# Side-chain substitutions in a minibinder against the heme-degrading monooxygenase IsdG

Target, IsdG from Bacillales: MFVQIRKWIVTEGNSLKIIERFSKKPGQGPTMLEQREGFIGRELLVKNVRRGEEEVVMIIRWESEDAWKAWEKSPEHIAGHKAKIKEHGGKPPKPDFVISMEHGNYTVVE

Starting binder: SAKEYFAILDEFPEFFYQLFLDLAEVQGNKSLYNKIKSAKGKSVAELLKIAVDDKNEVILEFAYYPMQNYISGFDEKDFNALVEEVKKQ

Folding the sequences together gives this model.
């Protein structure tokens, strides 16, 4: 199993903006990602805190690294990025409320 | 090392080609668009050099995030090292 983990640290009150960005809208059907061969699931986690900096974690699980690479190389994935570029008007992608973002690719060992 | 990173990135050359081409199009930068289009099928290092030579800070900022996605533990220091490496070419 191949796992991707992305972690955002954001300013107080702004984890909801990350959650909204990646959450499905009411009535939205399966995404192209969710329909890919070897896609297992995606989880969006928020760290339980009372105040201060907030943390959001996204976990994406694949049956294999090759399944993930096939998605990344797919015309559907590339076209999705084109749409995001048009939406942002070529503006840099990092919002001001994001303090840091880390990403890791992992192989499950147990 | 920069060679190891470019070897990983060259597994995804169509992604970087299309990303840079689309960004140049949105900018209305026809000269850069044509340079990128003429570099179709080239390495990620060659594409990155085109953006570096153009001093295109927006394309460079957009390039960082997919590199981070493809290379586990990749950070801004690593990206800056790639940029410095292509300047030597």

All structures and binding effects described here come from computation, not from experiment.

## 1. G73L

Binder Gly73 lies in a loop and only grazes target His103. With G73L, computed binding goes down, and the starting design remains the running best. Leucine reaches His103 no better. The contacts do not explain the loss, though the loop may need glycine's backbone freedom.

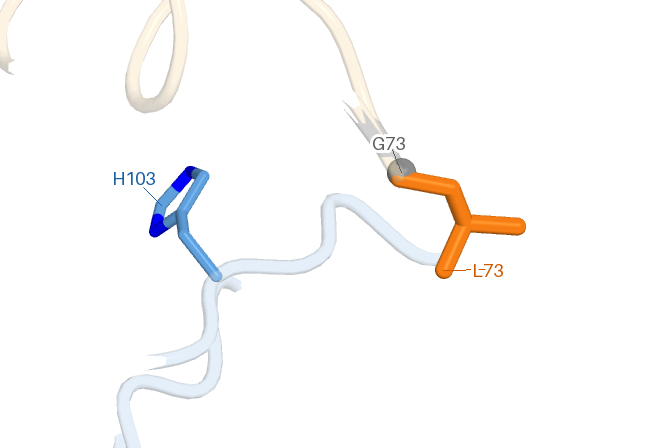
G73L beside target His103, with the old side chain in gray, the new one in orange and target residues in blue. The close-ups each come from a single predicted structure, whose polar contacts are dashed; the text follows the consensus of the predictions, so the two can differ.

## 2. Q18Y

Q18Y replaces a glutamine in binder helix 2 that rests against target Ile78. Computed binding is essentially unchanged, and the substitution is not kept. Tyrosine rests on the same isoleucine, so the ring apparently adds little. Elsewhere, binder Gln68 and Ser72 lose hydrogen bonds to the target backbone.

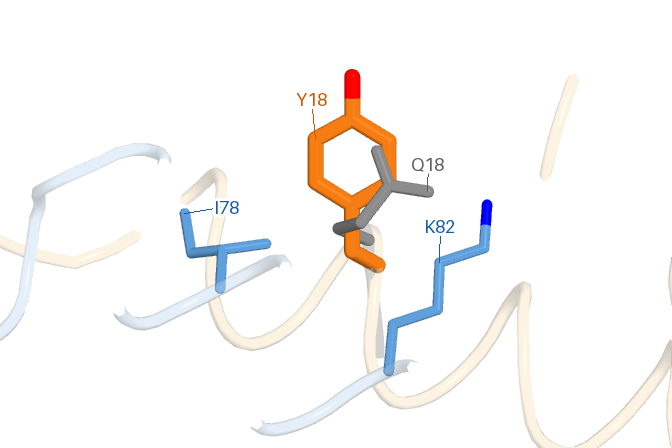
Q18Y with target Ile78 and Lys82.

## 3. F62A

Phe62, in binder helix 5, lies along the target loop from Gly90 to Pro93. F62A leaves computed binding about level and is not adopted. Alanine touches only target Lys91, while binder Leu23 picks up target Gly90. That so much side chain can go suggests phenylalanine gains little from this site.

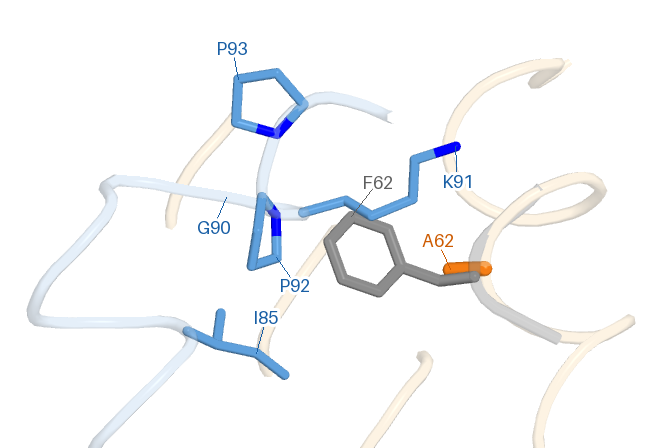
F62A with target Ile85 and Gly90 to Pro93.

## 4. S72H

The binder's loop residue Ser72 hydrogen-bonds to the backbone of target Asn105. S72H is computed to be unfavorable, so serine stays. Histidine merely brushes Asn105, and binder Gln68 loses its bond to target Met101. A small hydroxyl probably reaches this strand's backbone more easily than a bulky ring.

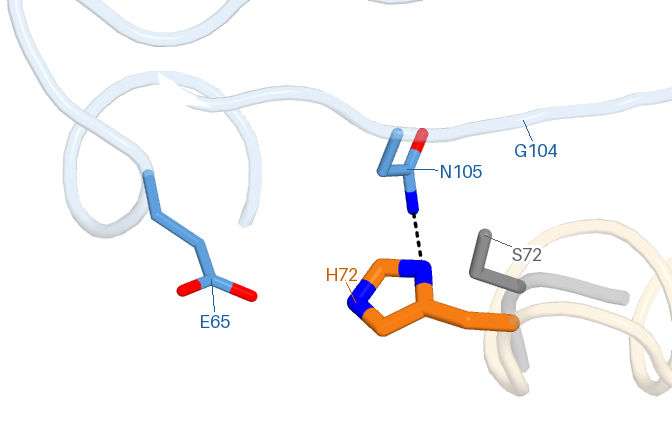
S72H with target Glu65, Gly104 and Asn105.

## 5. E61R, Y65D, N69D and Y70F

These substitutions all fall in binder helix 5. Glu61 contacts target Pro92 and Pro93, and Tyr65 contacts target Pro93 and Met101. Asn69 hydrogen-bonds to target Gln4, His103 and Asn105, while Tyr70 lies against target Trp68 and Glu72, hydrogen-bonding to the latter.

Computed binding goes down sharply, and the variant is dropped. Binder Arg61 holds only Pro92, Asp65 has no lasting contact, and Phe70 keeps its packing but lacks the bonding hydroxyl. Binder Asp69 gains a salt bridge to target Arg6 but retains only its backbone bond to Asn105. The losses probably add up, and none can be singled out.

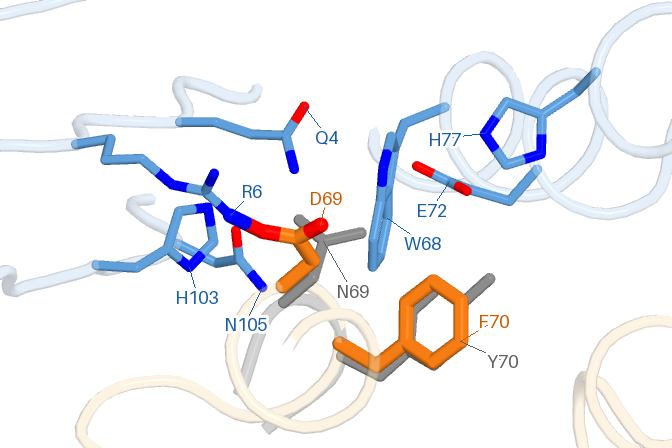
N69D and Y70F with target residues including Gln4, Arg6, Trp68, Glu72 and His103.

## 6. L19N, E25L, E61D and Y70R

Binder Leu19 rests on target Ile85, and binder Glu25 skims target Lys82. Binder Glu61 meets the target's loop prolines, and binder Tyr70 meets target Trp68 and Glu72. Together, the substitutions are expected to reduce affinity greatly, and none is kept.

Binder Arg70 stays on Trp68 and forms a salt bridge with Glu72, but Leu25 finds no steady partner and Asp61 only grazes target Lys91. Binder Asn19 sets a polar amide against Ile85. Poorer nonpolar packing is a plausible cause, with the share of each substitution unknown.

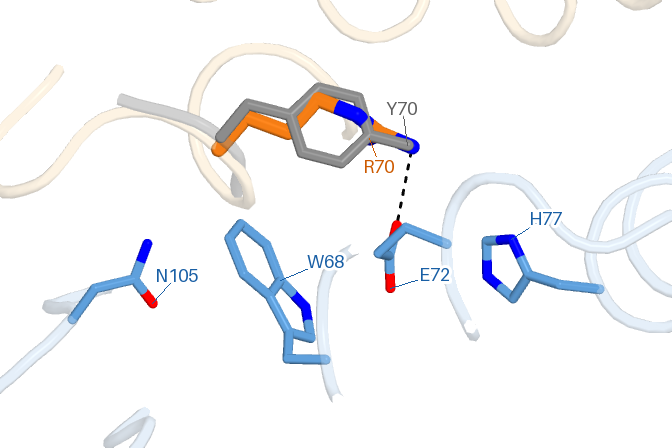
Y70R with target Trp68, Glu72, His77 and Asn105.

## 7. Q68M

Gln68, in binder helix 5, hydrogen-bonds to the backbone of target Met101 and leans on target His103. With Q68M, computed binding goes up, and this variant becomes the running best. Methionine gives up the hydrogen bond but packs against both residues. A flexible nonpolar chain probably suits this strand surface, and it costs less to strip of water than an amide.

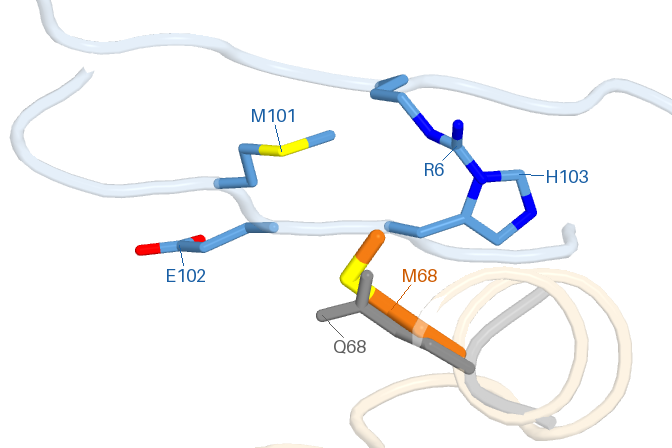
Q68M with target Arg6, Met101, Glu102 and His103.

## 8. F15R, V26Y, E61K and M68H

In the running best, binder Phe15 lies against target His77 and His81, and binder Val26 against target Lys86 and Gly89. Binder Glu61 touches target Pro92, and binder Met68 covers target Met101 and His103. The combination is computed to be strongly unfavorable and is discarded.

No reliable bound arrangement emerges, so new contacts cannot be read. Adding positive charge near a lysine-rich surface while removing nonpolar packing could be responsible.

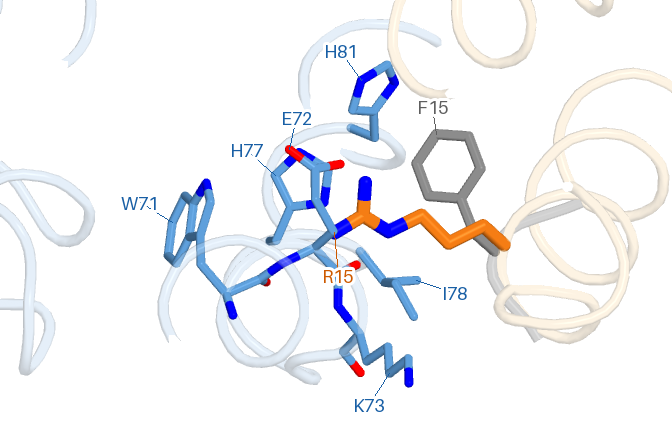
F15R, laid onto the earlier design's pose, with target residues including His77, Ile78 and His81.

## 9. F15W, L23A, E61V and Y65V

This variant alters binder Phe15, on target His77 and His81, and binder Leu23, on target Ile85. It also changes binder Glu61 and Tyr65, which between them contact target Pro92, Pro93 and Met101. Computed binding falls steeply, leaving the running best in place.

The binder's placement is too uncertain to assign contacts. The new residues are all nonpolar, which suggests that hydrophobicity without the proper shape is insufficient. Valine also favors helices only weakly.

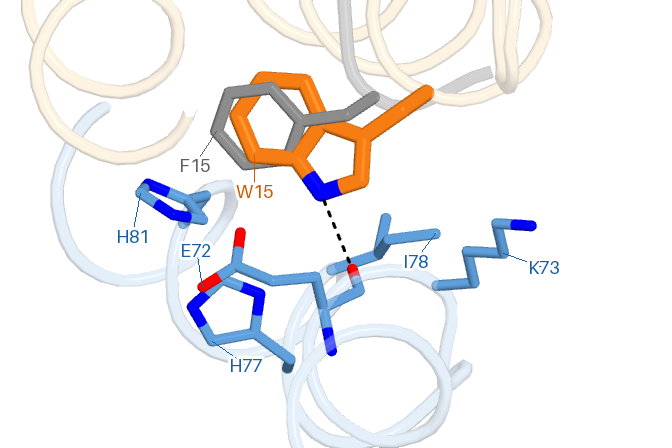
F15W with target Glu72, Lys73, His77, Ile78 and His81.

## 10. F62W

Binder Phe62 still lies along target Gly90 to Pro93. F62W is expected to enhance affinity and joins Q68M in the running best. Tryptophan keeps Pro93, reaches target His81, Ile85 and His88, and hydrogen-bonds to the backbone of target Lys91.

The indole spans the target's helix and loop and carries an NH donor that phenylalanine lacks. This may explain why tryptophan helps where phenylalanine and alanine are about equivalent.

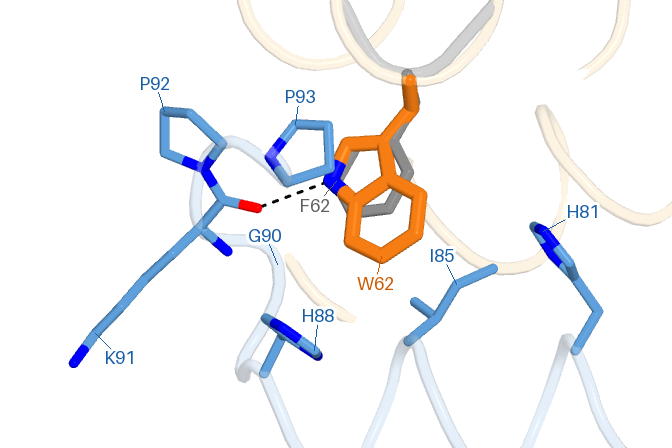
F62W with target His81, Ile85, His88 and Gly90 to Pro93.

## 11. E11R, E14M, F15M and L23R

Glu11, in binder helix 1, forms a salt bridge with target Lys69. In binder helix 2, Glu14 contacts target Ile78, Phe15 contacts target His77 and His81, and Leu23 contacts target Ile85. A large drop in computed binding follows these substitutions, and they are set aside.

No dependable complex is predicted. Binder Arg11 would face a like charge and Arg23 a nonpolar patch, but these remain unseparated possibilities.

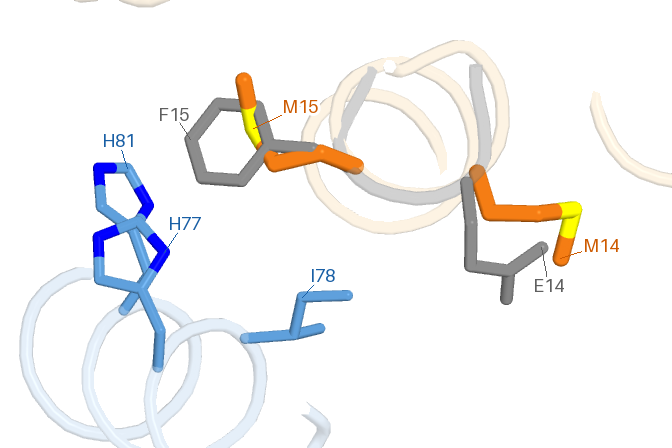
F15M and E14M, laid onto the earlier design's pose, with target His77, Ile78 and His81.

## 12. Y70K

Binder Tyr70 packs against target Trp68 and Glu72 and hydrogen-bonds to the glutamate. Y70K makes little difference to computed binding, and tyrosine is retained. Lysine loses the ring's packing but forms a salt bridge with Glu72. The charge pair may roughly repay what is lost.

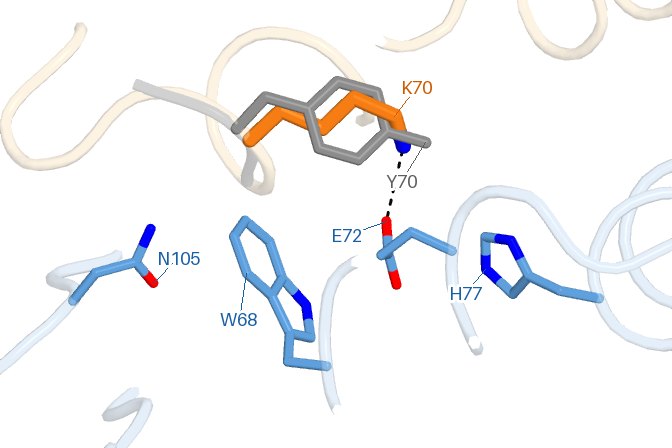
Y70K with target Trp68, Glu72, His77 and Asn105.

## 13. N69D

Binder Asn69 now hydrogen-bonds to target Gln4, Glu72 and His103, and through backbone bonds to His103 and Asn105. N69D alone is computed to be unfavorable, so the running best stands.

Aspartate keeps the backbone bonds and pairs with target Arg6, but the other hydrogen bonds disappear. Unable to donate as an amide does, and placed near the acidic Glu72, it seems to cost more than the salt bridge returns in this setting.

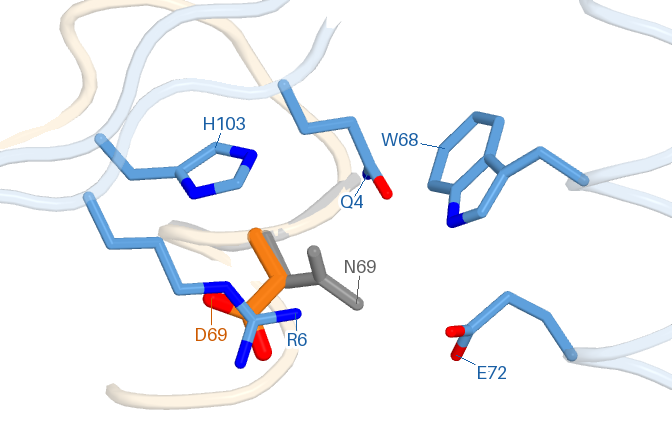
N69D with target Gln4, Arg6, Trp68, Glu72 and His103.

## 14. E61R

Binder Glu61 rests on target Pro92. Computed binding goes down with E61R, which is not carried forward. Arginine touches the same proline, although binder Val58 loses its contact there. Since the target loop carries Lys91 and Lys94, charge repulsion is a likely contributor.

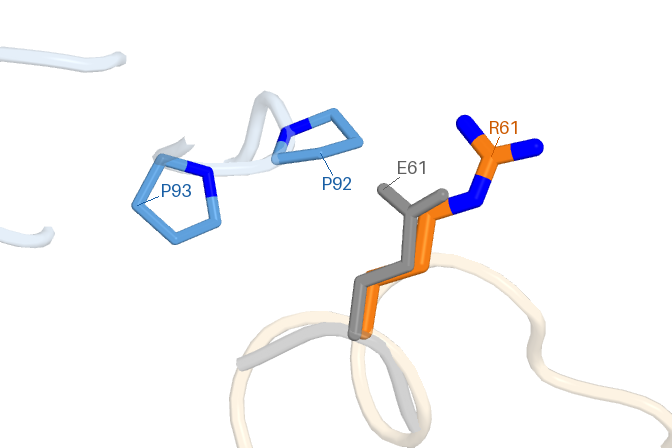
E61R with target Pro92 and Pro93.

## 15. L19T

L19T shortens a binder side chain that lies on target Ile85. Computed binding holds roughly steady, and leucine stays. Threonine instead touches and hydrogen-bonds to target His81, while binder Asn69 and Gly73 lose hydrogen bonds across the interface. The gains and losses appear to cancel.

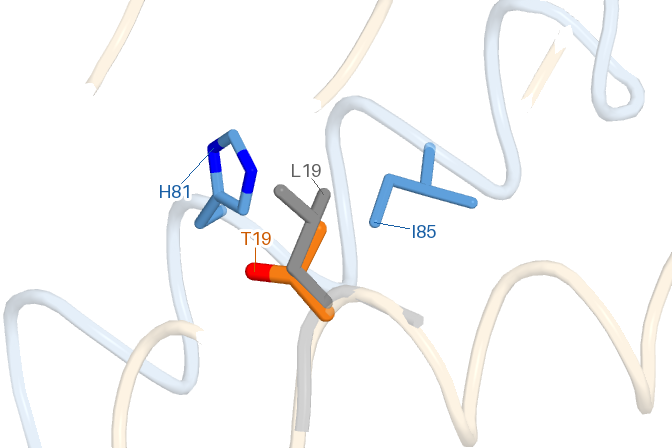
L19T with target His81 and Ile85.

## 16. D22F, V58D, P66F and N69D

Asp22, in binder helix 2, forms a salt bridge with target Lys82. In binder helix 5, Val58 touches target Pro92, Pro66 has no consistent partner, and Asn69 makes its hydrogen bonds around target Gln4 and His103. The combination is computed to be favorable and becomes the running best.

Binder Phe22 lies on target Lys82 and Ile85, and binder Phe66 reaches target His81. Binder Asp58 and Asp69 form salt bridges with target Lys91 and Arg6, respectively. Aromatic cover on the target helix and acids beside its basic residues plausibly work together, and removing a proline may steady helix 5. This variant cannot apportion the credit, and N69D, unfavorable alone, may simply be carried by the others.

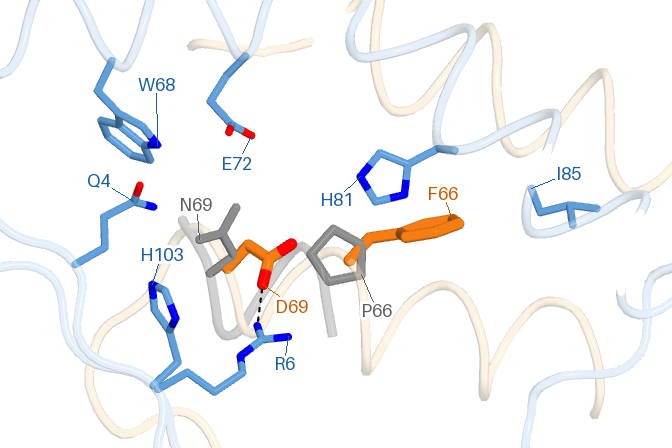
N69D and P66F with target residues including Arg6, His81, Ile85 and His103.

## 17. D58W, W62L, Y65I and M68H

Binder Asp58 pairs with target Lys91. Binder Trp62 now spans target Lys84, Ile85 and Lys91 to Pro93, hydrogen-bonding to the backbone of Gly90, while binder Tyr65 and Met68 flank target Met101. These substitutions are expected to reduce affinity severely and are not retained.

The model offers no trustworthy bound position. The salt bridge, indole and methionine are removed together, which probably leaves helix 5 with too little hold.

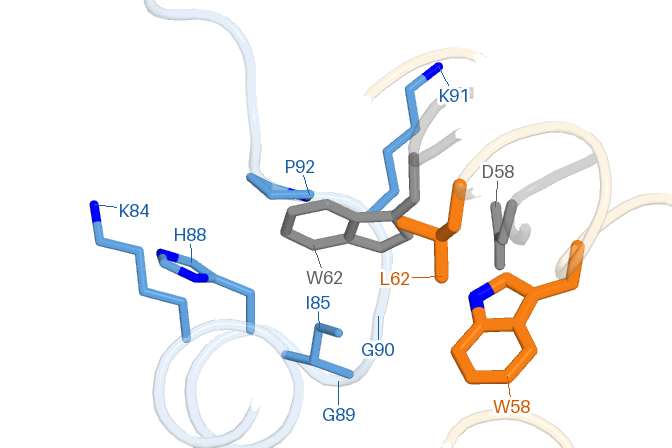
W62L and D58W with target Lys84, Ile85 and His88 to Pro92.

## 18. F22D

F22D restores the original aspartate where binder Phe22 covers target Lys82 and Ile85. Computed binding goes down by a wide margin, so phenylalanine stays.

Aspartate regains the salt bridge with Lys82 but does not reach Ile85, and binder Gln18 loses its hydrogen bond to that lysine. This reversal isolates Phe22 as important in the running best. Burying the isoleucine and the lysine's hydrocarbon stem is probably worth more than an exposed charge pair.

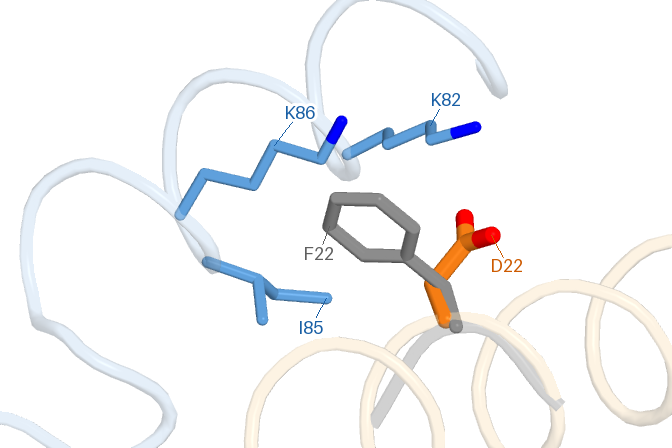
F22D with target Lys82, Ile85 and Lys86.

## The final design and the target's preferences

The best design overall is variant 16, carrying D22F, V58D, F62W, P66F, Q68M and N69D. Its computed binding is far above that of the start, and its interface is predicted with confidence.

Final binder: SAKEYFAILDEFPEFFYQLFLFLAEVQGNKSLYNKIKSAKGKSVAELLKIAVDDKNEDILEWAYYFMMDYISGFDEKDFNALVEEVKKQ

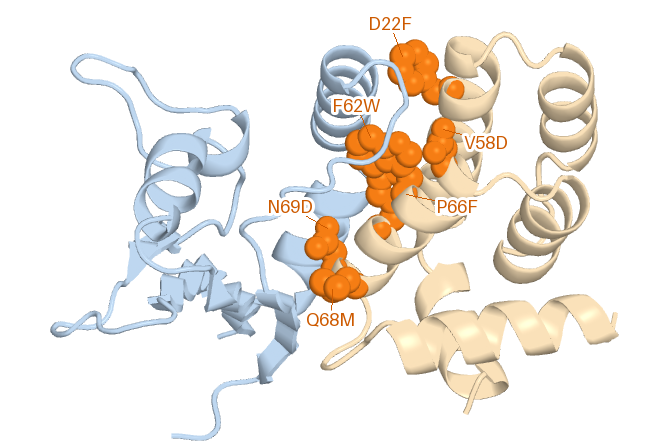
The final complex, with the target in pale blue, the binder in pale orange and the side chains that differ from the start as orange spheres.

The predictions favor large nonpolar side chains over the target helix around His81, Lys82 and Ile85. The clearest support is for binder Phe22 and for Trp62, which also bonds to the adjoining loop's backbone. Binder Phe15, Leu23 and Phe66 add cover, though none is tested alone. On the target strand, Met101 is better served by methionine than glutamine at binder position 68, and binder Ser72 and Gly73 are best left small.

Around these contacts, the favored design places binder acids opposite target bases: Glu11 at Lys69, Asp58 at Lys91, Glu61 at Lys94 and Asp69 at Arg6, the last supported only in combination. Binder position 70 accepts tyrosine or lysine facing target Glu72, and positions 18 and 19 show some latitude. The predictions argue against arginine at position 61 beside the target's lysine-bearing loop, bulk at 72 or 73, and replacing several packing residues at once. They also warn against giving up close packing or established hydrogen bonds merely to gain a salt bridge.